A minibinder against the bacterial ribosomal silencing factor RsfS

The starting design was a 64-residue minibinder that rested its first and third helices against RsfS.

Target sequence: MISKELADVVVDALHEMKGQSVVCIDVNKLTEITDYMVIVTGTSSTHLKALADEVITKVKEAGGRVNGMEGRMQAEWILVDLGGVVVHIMLAPVRALYNLEDLWNFASESESQEDKKAAAGAAGDEEK

Starting design: NNAKREKRALLYLLKILIKIVKKKKLSKKEQKEIDDAWENFKNAGPEGMREAARDFMEKLKKYL

Folding the sequences together gives this model.
């Protein structure tokens, strides 16, 4: 499965489950660790678990593999490792504690308008 | 247990960010600053881990 297709499956799953502030960053040219980094905020521990479970379900349905998951029991920050995509699912206080919004600025300044427009476009298309 | 799992998630995130920052042309002093902060975070115990992570992230933001 191509990492971009995997990332698209993940992002769609997160939007279906009402994940907030979804960020998808292509890091293929920046690091060898993974190809895409996806970040999303959930509103509660139950919501984080639902987001993680939906990602896993949709990835498996698409023929992808799940390499691992961390933090689901405590559900304050869940990490899902899909190989070509790594998903960080966290509560708003965790995201705020580390001031993570400013860290994504490298993606926002370089390709954030494309990512933001793509997400808005996807939402518009789904209304069809 | 929570601190340990949170540190793992932070390590994964920070490894990506370090690689991004190091692709920029940094001076030796700037590289040493980043390397020292990274080691400090990795060596931080559970009680100091969050503060070390926040400090390291603030240093990384200068170059992102």
């Amino acid at each position: 499965m191509i990492s971009k297709e995997l990332a698209d499956v993940v992002v769609d799953a997160l939007h279906e489950m009402k994940g907030q502030s979804v960020v998808c960053i292509d890091v293929n040219k920046l690091t060898e660790i993974t190809d895409y980094m996806v970040i999303v905020t959930g509103t509660s521990s139950t919501h984080l678990k639902a987001l993680a479970d939906e990602v896993i379900t949709k990835v498996k349905e698409a023929g992808g593999r799940v390499n691992g998951m961390e933090g689901r029991m405590q559900a304050e920050w869940i990490l899902v490792d899909l190989g070509g995509v790594v998903v960080h699912i966290m509560l708003a206080p965790v995201r705020a504690l580390y001031n993570l919004e400013d860290l994504w600025n490298f993606a926002s300044e370089s390709e954030s308008q494309e990512d933001k427009k793509a997400a808005a476009g996807a939402a518009g298309d789904e209304e069809k | 247990n929570n601190a340990k799992r949170e540190k793992r998630a932070l390590l994964y995130l920070l490894k990506i960010l370090i690689k991004i920052v190091k692709k920029k042309k940094l001076s030796k002093k700037e590289q040493k600053e980043i390397d020292d902060a990274w080691e400090n975070f990795k060596n931080a115990g559970p009680e100091g881990m969050r503060e070390a992570a926040r400090d390291f992230m603030e240093k990384l933001k200068k170059y992102l």

Helix 1 ran from R5 and R8, both salt-bridged to target E70, through A9, L10 and L13 around target W77, to I16, K19 and I20 beside the target loop spanning L30 to I33. Helix 3 set R50, A53, R54 and M57 against a patch formed by target L97, Y98 and L100. All structures and binding effects here were computed, not measured. Each design was made from, and compared with, the best one so far, called the template. Residues belong to the binder unless marked as the target's.

The first design swapped R to T at position 5 in helix 1, with R to F at 50 and A to N at 53 in helix 3. This binder was predicted to engage the target less tightly than the template. The old residues had met target E70, L97 and Y98, respectively. No reliable pose emerged, so the loss could not be traced to any one swap.

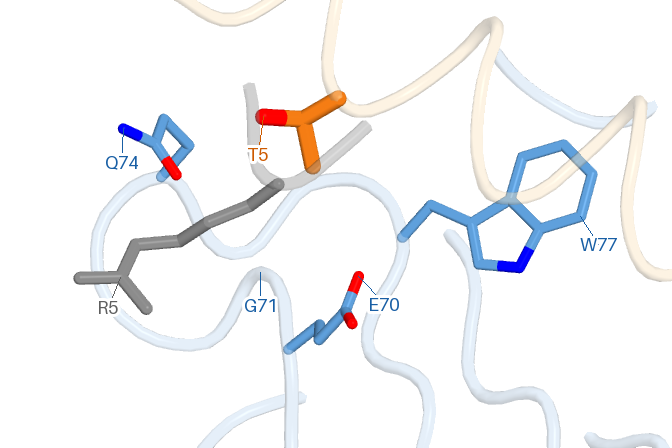
R to T at position 5 near target E70 and Q74, with the old side chain gray, the new one orange and target residues blue. Only one of the repeated predictions is pictured each time, with dashes for its possible hydrogen bonds; the text goes by what most predictions agree on, which may be fewer bonds.

Swapping A to K at position 9 in helix 1 gave essentially no change in predicted affinity. Alanine had touched target W77, while lysine also hydrogen-bonded to that residue's backbone and reached target L79. Contacts elsewhere came and went, perhaps cancelling the benefit, and the template kept alanine.

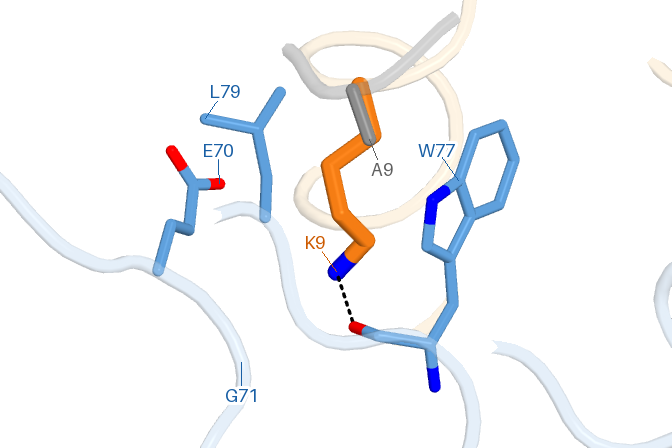
A to K at position 9, beside target W77 and L79.

With L to M at position 10 and L to T at 17, both in helix 1, the binder was expected to underperform the template. L10 had lain against target W77 and Y98, and L17 against target L103 and F106. A small polar threonine may suit such oily neighbours poorly, but the new pose was too uncertain to explain the result.

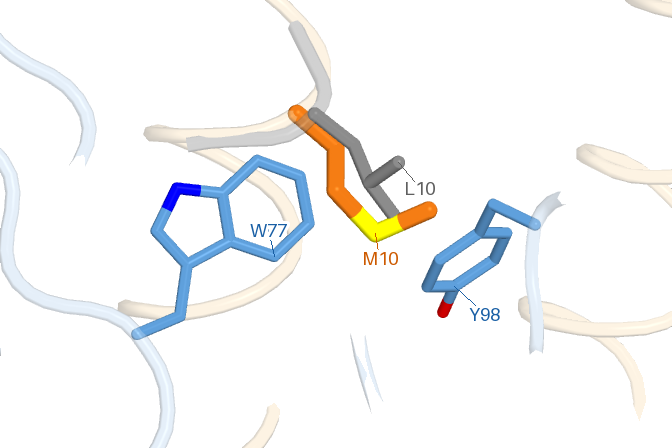
L to M at position 10, laid onto the earlier design's pose beside target W77 and Y98.

Three helix 1 swaps, E to Y at position 6, A to H at 9 and I to A at 16, were together predicted to weaken binding. E6 had hydrogen-bonded to target Y98, A9 had touched target W77, and I16 had nestled among target T31, I33 and M37. The design could not be placed with confidence, leaving the cause open.

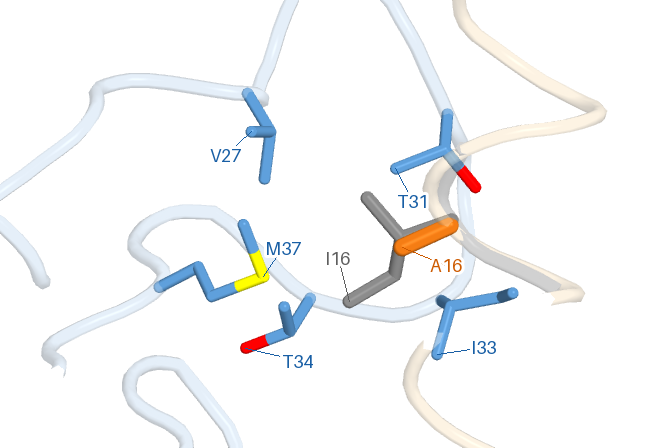
I to A at position 16, overlaid on the earlier pose near target T31, I33 and M37.

The binder bearing K to D at position 19 in helix 1 and F to L at 56 in helix 3 was modelled as binding more tightly than the template. Lysine had simply leaned on target T31, whereas aspartate, a good acceptor, added a hydrogen bond. Y12 also gained a hydrogen bond to target D81. Position 56 had no steady target contact before or after, though an indirect contribution remained possible. This design became the template.

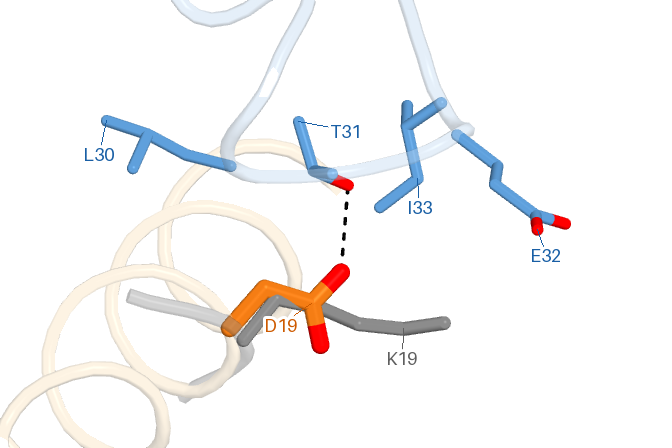
K to D at position 19, beside target L30, T31 and I33.

Swapping A to W at position 53 in helix 3 brought a loss in predicted affinity. Tryptophan kept alanine's contact with target Y98, hydrogen-bonded to its backbone and reached target L100. However, L13 lost target M37 and L100, and I16 lost target T31. The bulky ring probably made its contacts at the expense of helix 1.

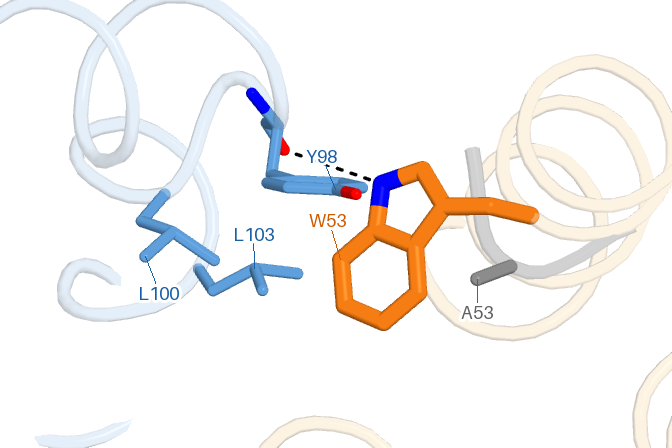
A to W at position 53, with target Y98, L100 and L103.

With N to Q at position 2, R to T at 5 and L to F at 13, all in helix 1, the binder was predicted to roughly match the template. Glutamine stayed against target Q74, while threonine gave up arginine's hydrogen bond to that residue and only grazed target G71. Phenylalanine kept leucine's partners and added target I39, H88 and L103. Gains and losses may have balanced, and none of these swaps was kept.

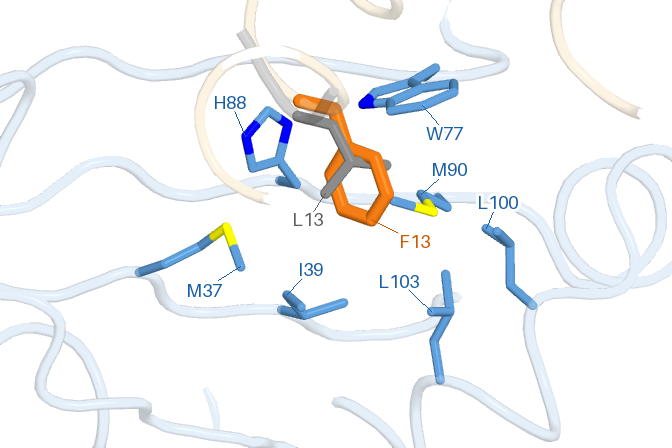
L to F at position 13, among target M37, I39, W77, H88, L100 and L103.

Changing L to M at position 10 in helix 1 and M to A at 57 in helix 3 was computed to weaken binding. Position 10 kept target W77 but lost target Y98. Position 57, formerly against target Y98 and L100, now scarcely reached the tyrosine. Both swaps thinned the hydrophobic cover around that ring, a plausible reason for the loss.

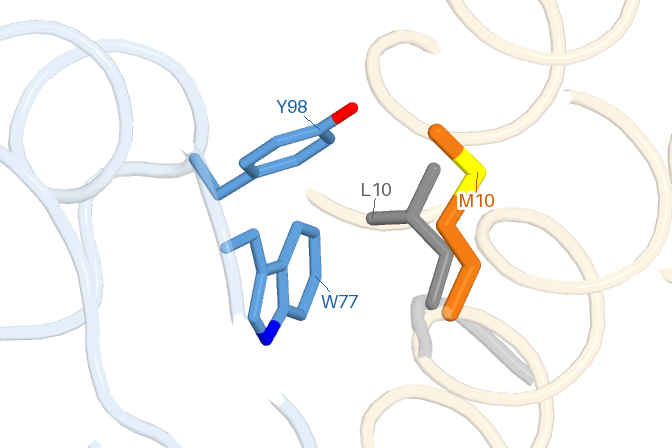
L to M at position 10, with target W77 and Y98.

The binder bearing N to S at position 2, Y to T at 12 and D back to K at 19, all in helix 1, was predicted to hold the target less tightly than the template. Position 2 left target Q74 and just brushed target E76. Threonine touched target H88 in place of target L79 and D81, and lysine only skimmed target L30 and T31. Losing the hydrogen bonds to target D81 and T31 may have mattered.

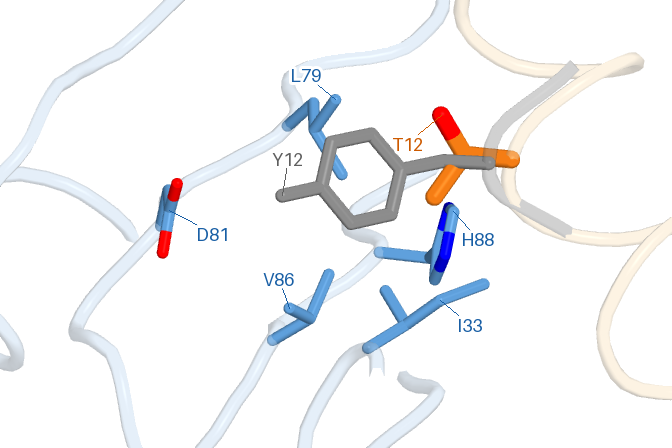
Y to T at position 12, near target L79, D81 and H88.

Swapping L to V at position 10 in helix 1 made little difference to predicted affinity. Valine, like leucine, touched both target W77 and Y98, suggesting that a smaller branched side chain could serve these two rings. The template retained leucine.

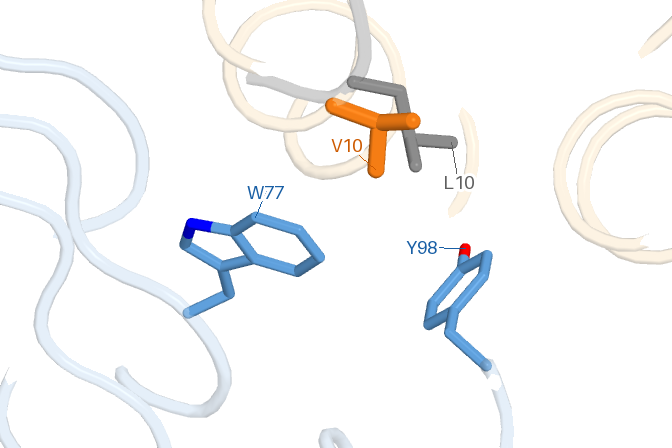
L to V at position 10, beside target W77 and Y98.

With K to E at position 15 in helix 1, the binder was expected to perform about as well as the template. Lysine had rested on target I33, which glutamate hardly reached. Since even a charge reversal was tolerated, this contact seemed to contribute little. Lysine stayed.

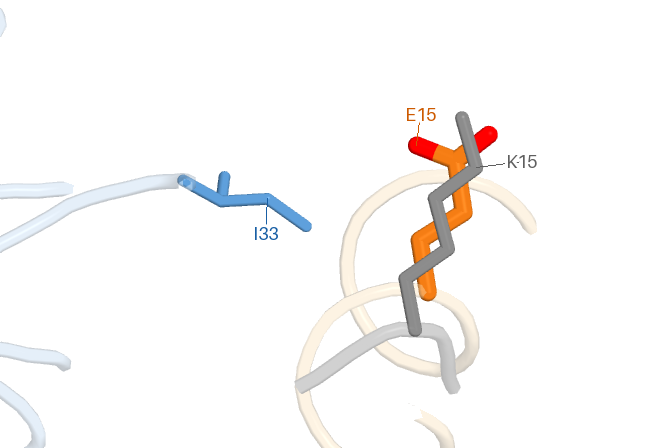
K to E at position 15, next to target I33.

Changing R to K at position 8 in helix 1 was predicted to leave binding about the same. Lysine preserved arginine's salt bridge with target E70, so either positive side chain apparently sufficed in this setting. The swap was not carried forward.

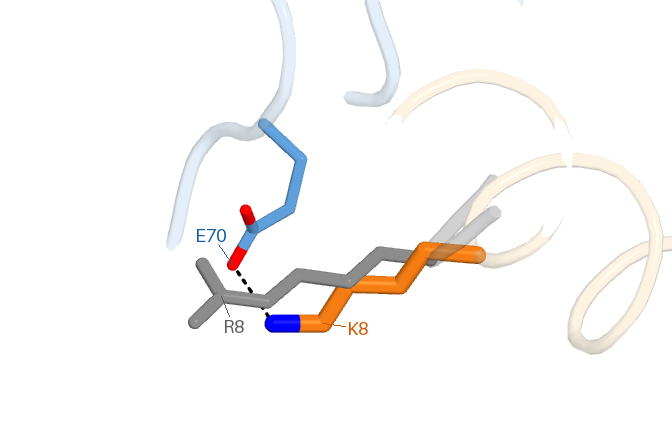
R to K at position 8, with target E70.

The binder bearing N to S at position 2 and Y to R at 12 in helix 1, plus K to Q at 61 in helix 3, was predicted to engage the target more tightly than the template. Arginine stayed against target L79 and replaced tyrosine's hydrogen bond to target D81 with a salt bridge. Serine left target Q74, while glutamine kept only lysine's hydrogen bond to the backbone of target N99. The new charge pair was a plausible explanation, although no design isolated it. All three swaps entered the template.

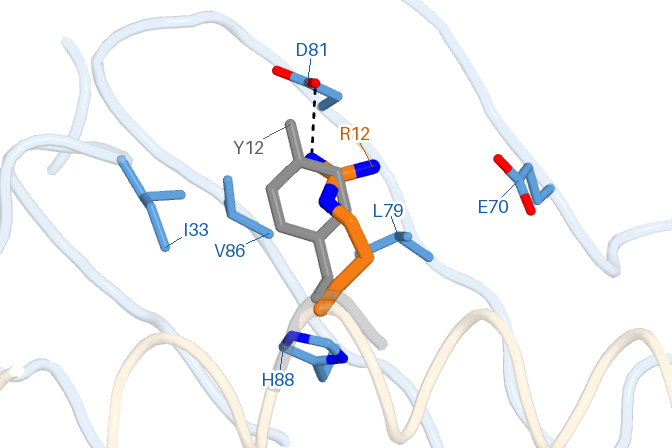
Y to R at position 12, near target L79 and D81.

Swapping R to K at position 8 in helix 1 together with A to N at 53 in helix 3 produced a large loss in predicted affinity. This time lysine failed to keep the salt bridge with target E70. Asparagine added a hydrogen bond to the backbone of target Y98, but L13 lost target L100, as it had with tryptophan at 53. Because the lysine swap alone had been neutral on the previous template, suspicion fell on crowding at 53, or on the combination.

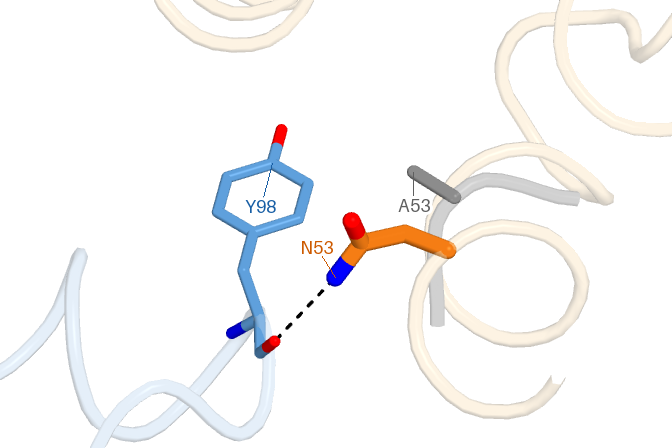
A to N at position 53, beside target Y98.

With R to W at position 50 in helix 3, the binder was predicted to fall far short of the template. Arginine had lain on target L97, and tryptophan reached target Y98 too. Along helix 1, however, E6, K15 and K23 lost target W77, I33 and L30, respectively. A rigid ring in place of a flexible, charged side chain may have disturbed how the whole binder sat.

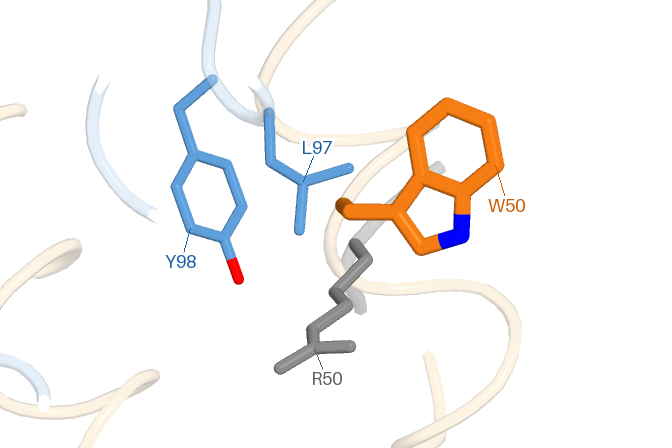
R to W at position 50, with target L97 and Y98.

Changing A to M at position 9 in helix 1 was predicted to strengthen binding. Alanine had reached only target W77, whereas methionine also lay against target E70 and L79, with no contacts lost elsewhere. The similarly long lysine had brought no gain in the starting design, suggesting that this largely hydrophobic spot favored length without charge. Methionine joined the template.

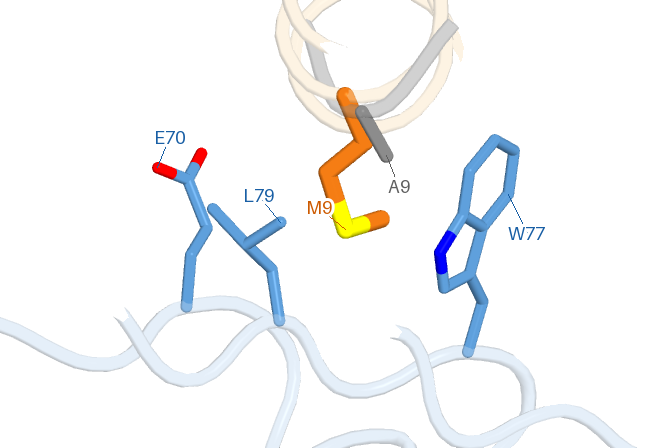
A to M at position 9, among target E70, W77 and L79.

The binder bearing R to S at position 5 in helix 1 was modelled as engaging the target more tightly than the template. Arginine had leaned on target E70 and hydrogen-bonded to target Q74, while serine hydrogen-bonded to target E70 itself. S2, M9 and I16 also picked up target Q74, I78 and T31, respectively, so the short side chain may have let the helix settle. Threonine had shown no such bond, though it was tried only with other swaps on earlier templates. Serine was kept.

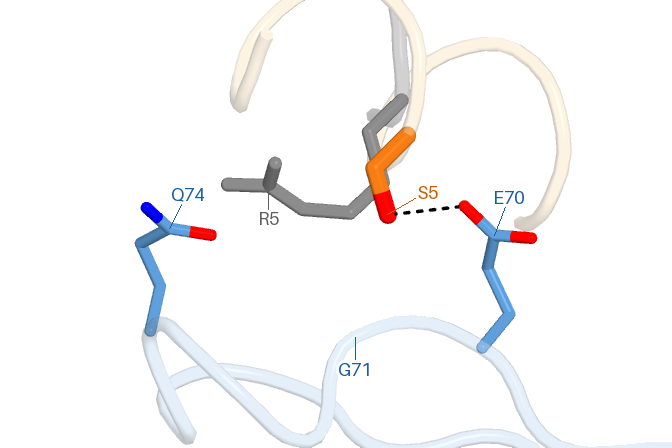
R to S at position 5, near target E70, G71 and Q74.

That design was the best overall and was predicted to bind far better than the start. It carried N to S at position 2, R to S at 5, A to M at 9, Y to R at 12, K to D at 19, F to L at 56 and K to Q at 61.

Final design: NSAKSEKRMLLRLLKILIDIVKKKKLSKKEQKEIDDAWENFKNAGPEGMREAARDLMEKLQKYL

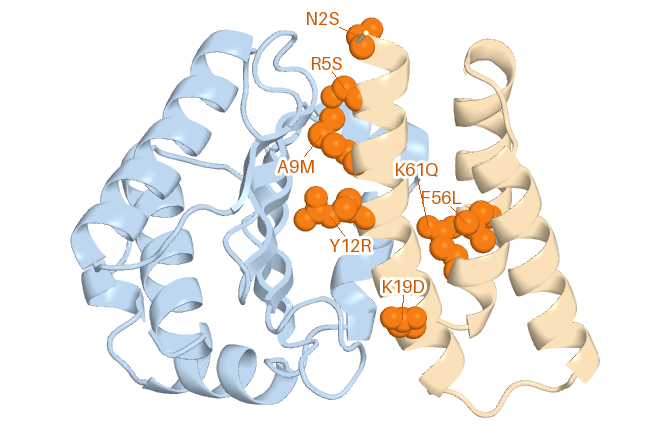
The final complex, with the target pale blue, the binder pale orange and side chains that differ from the start as orange spheres.

The predictions favored a hydrophobic stripe along helix 1: methionine at 9 against target W77 and L79, leucine or valine at 10 against target W77 and Y98, and nonpolar side chains at 13, 16 and 17. Polar partners flanked it, with serine at 5 and a positive residue at 8 for target E70, arginine at 12 for target D81, and aspartate at 19 for target T31. The evidence for positions 12, 13, 16, 17 and 19 came only from combined swaps.

On helix 3, the predictions favored keeping arginine at 50, a small alanine at 53 and, less certainly, methionine at 57. They argued against tryptophan at 50, larger side chains at 53, and thinning the cover around target Y98. Extra contacts on this helix were a poor trade when helix 1 lost some of its own.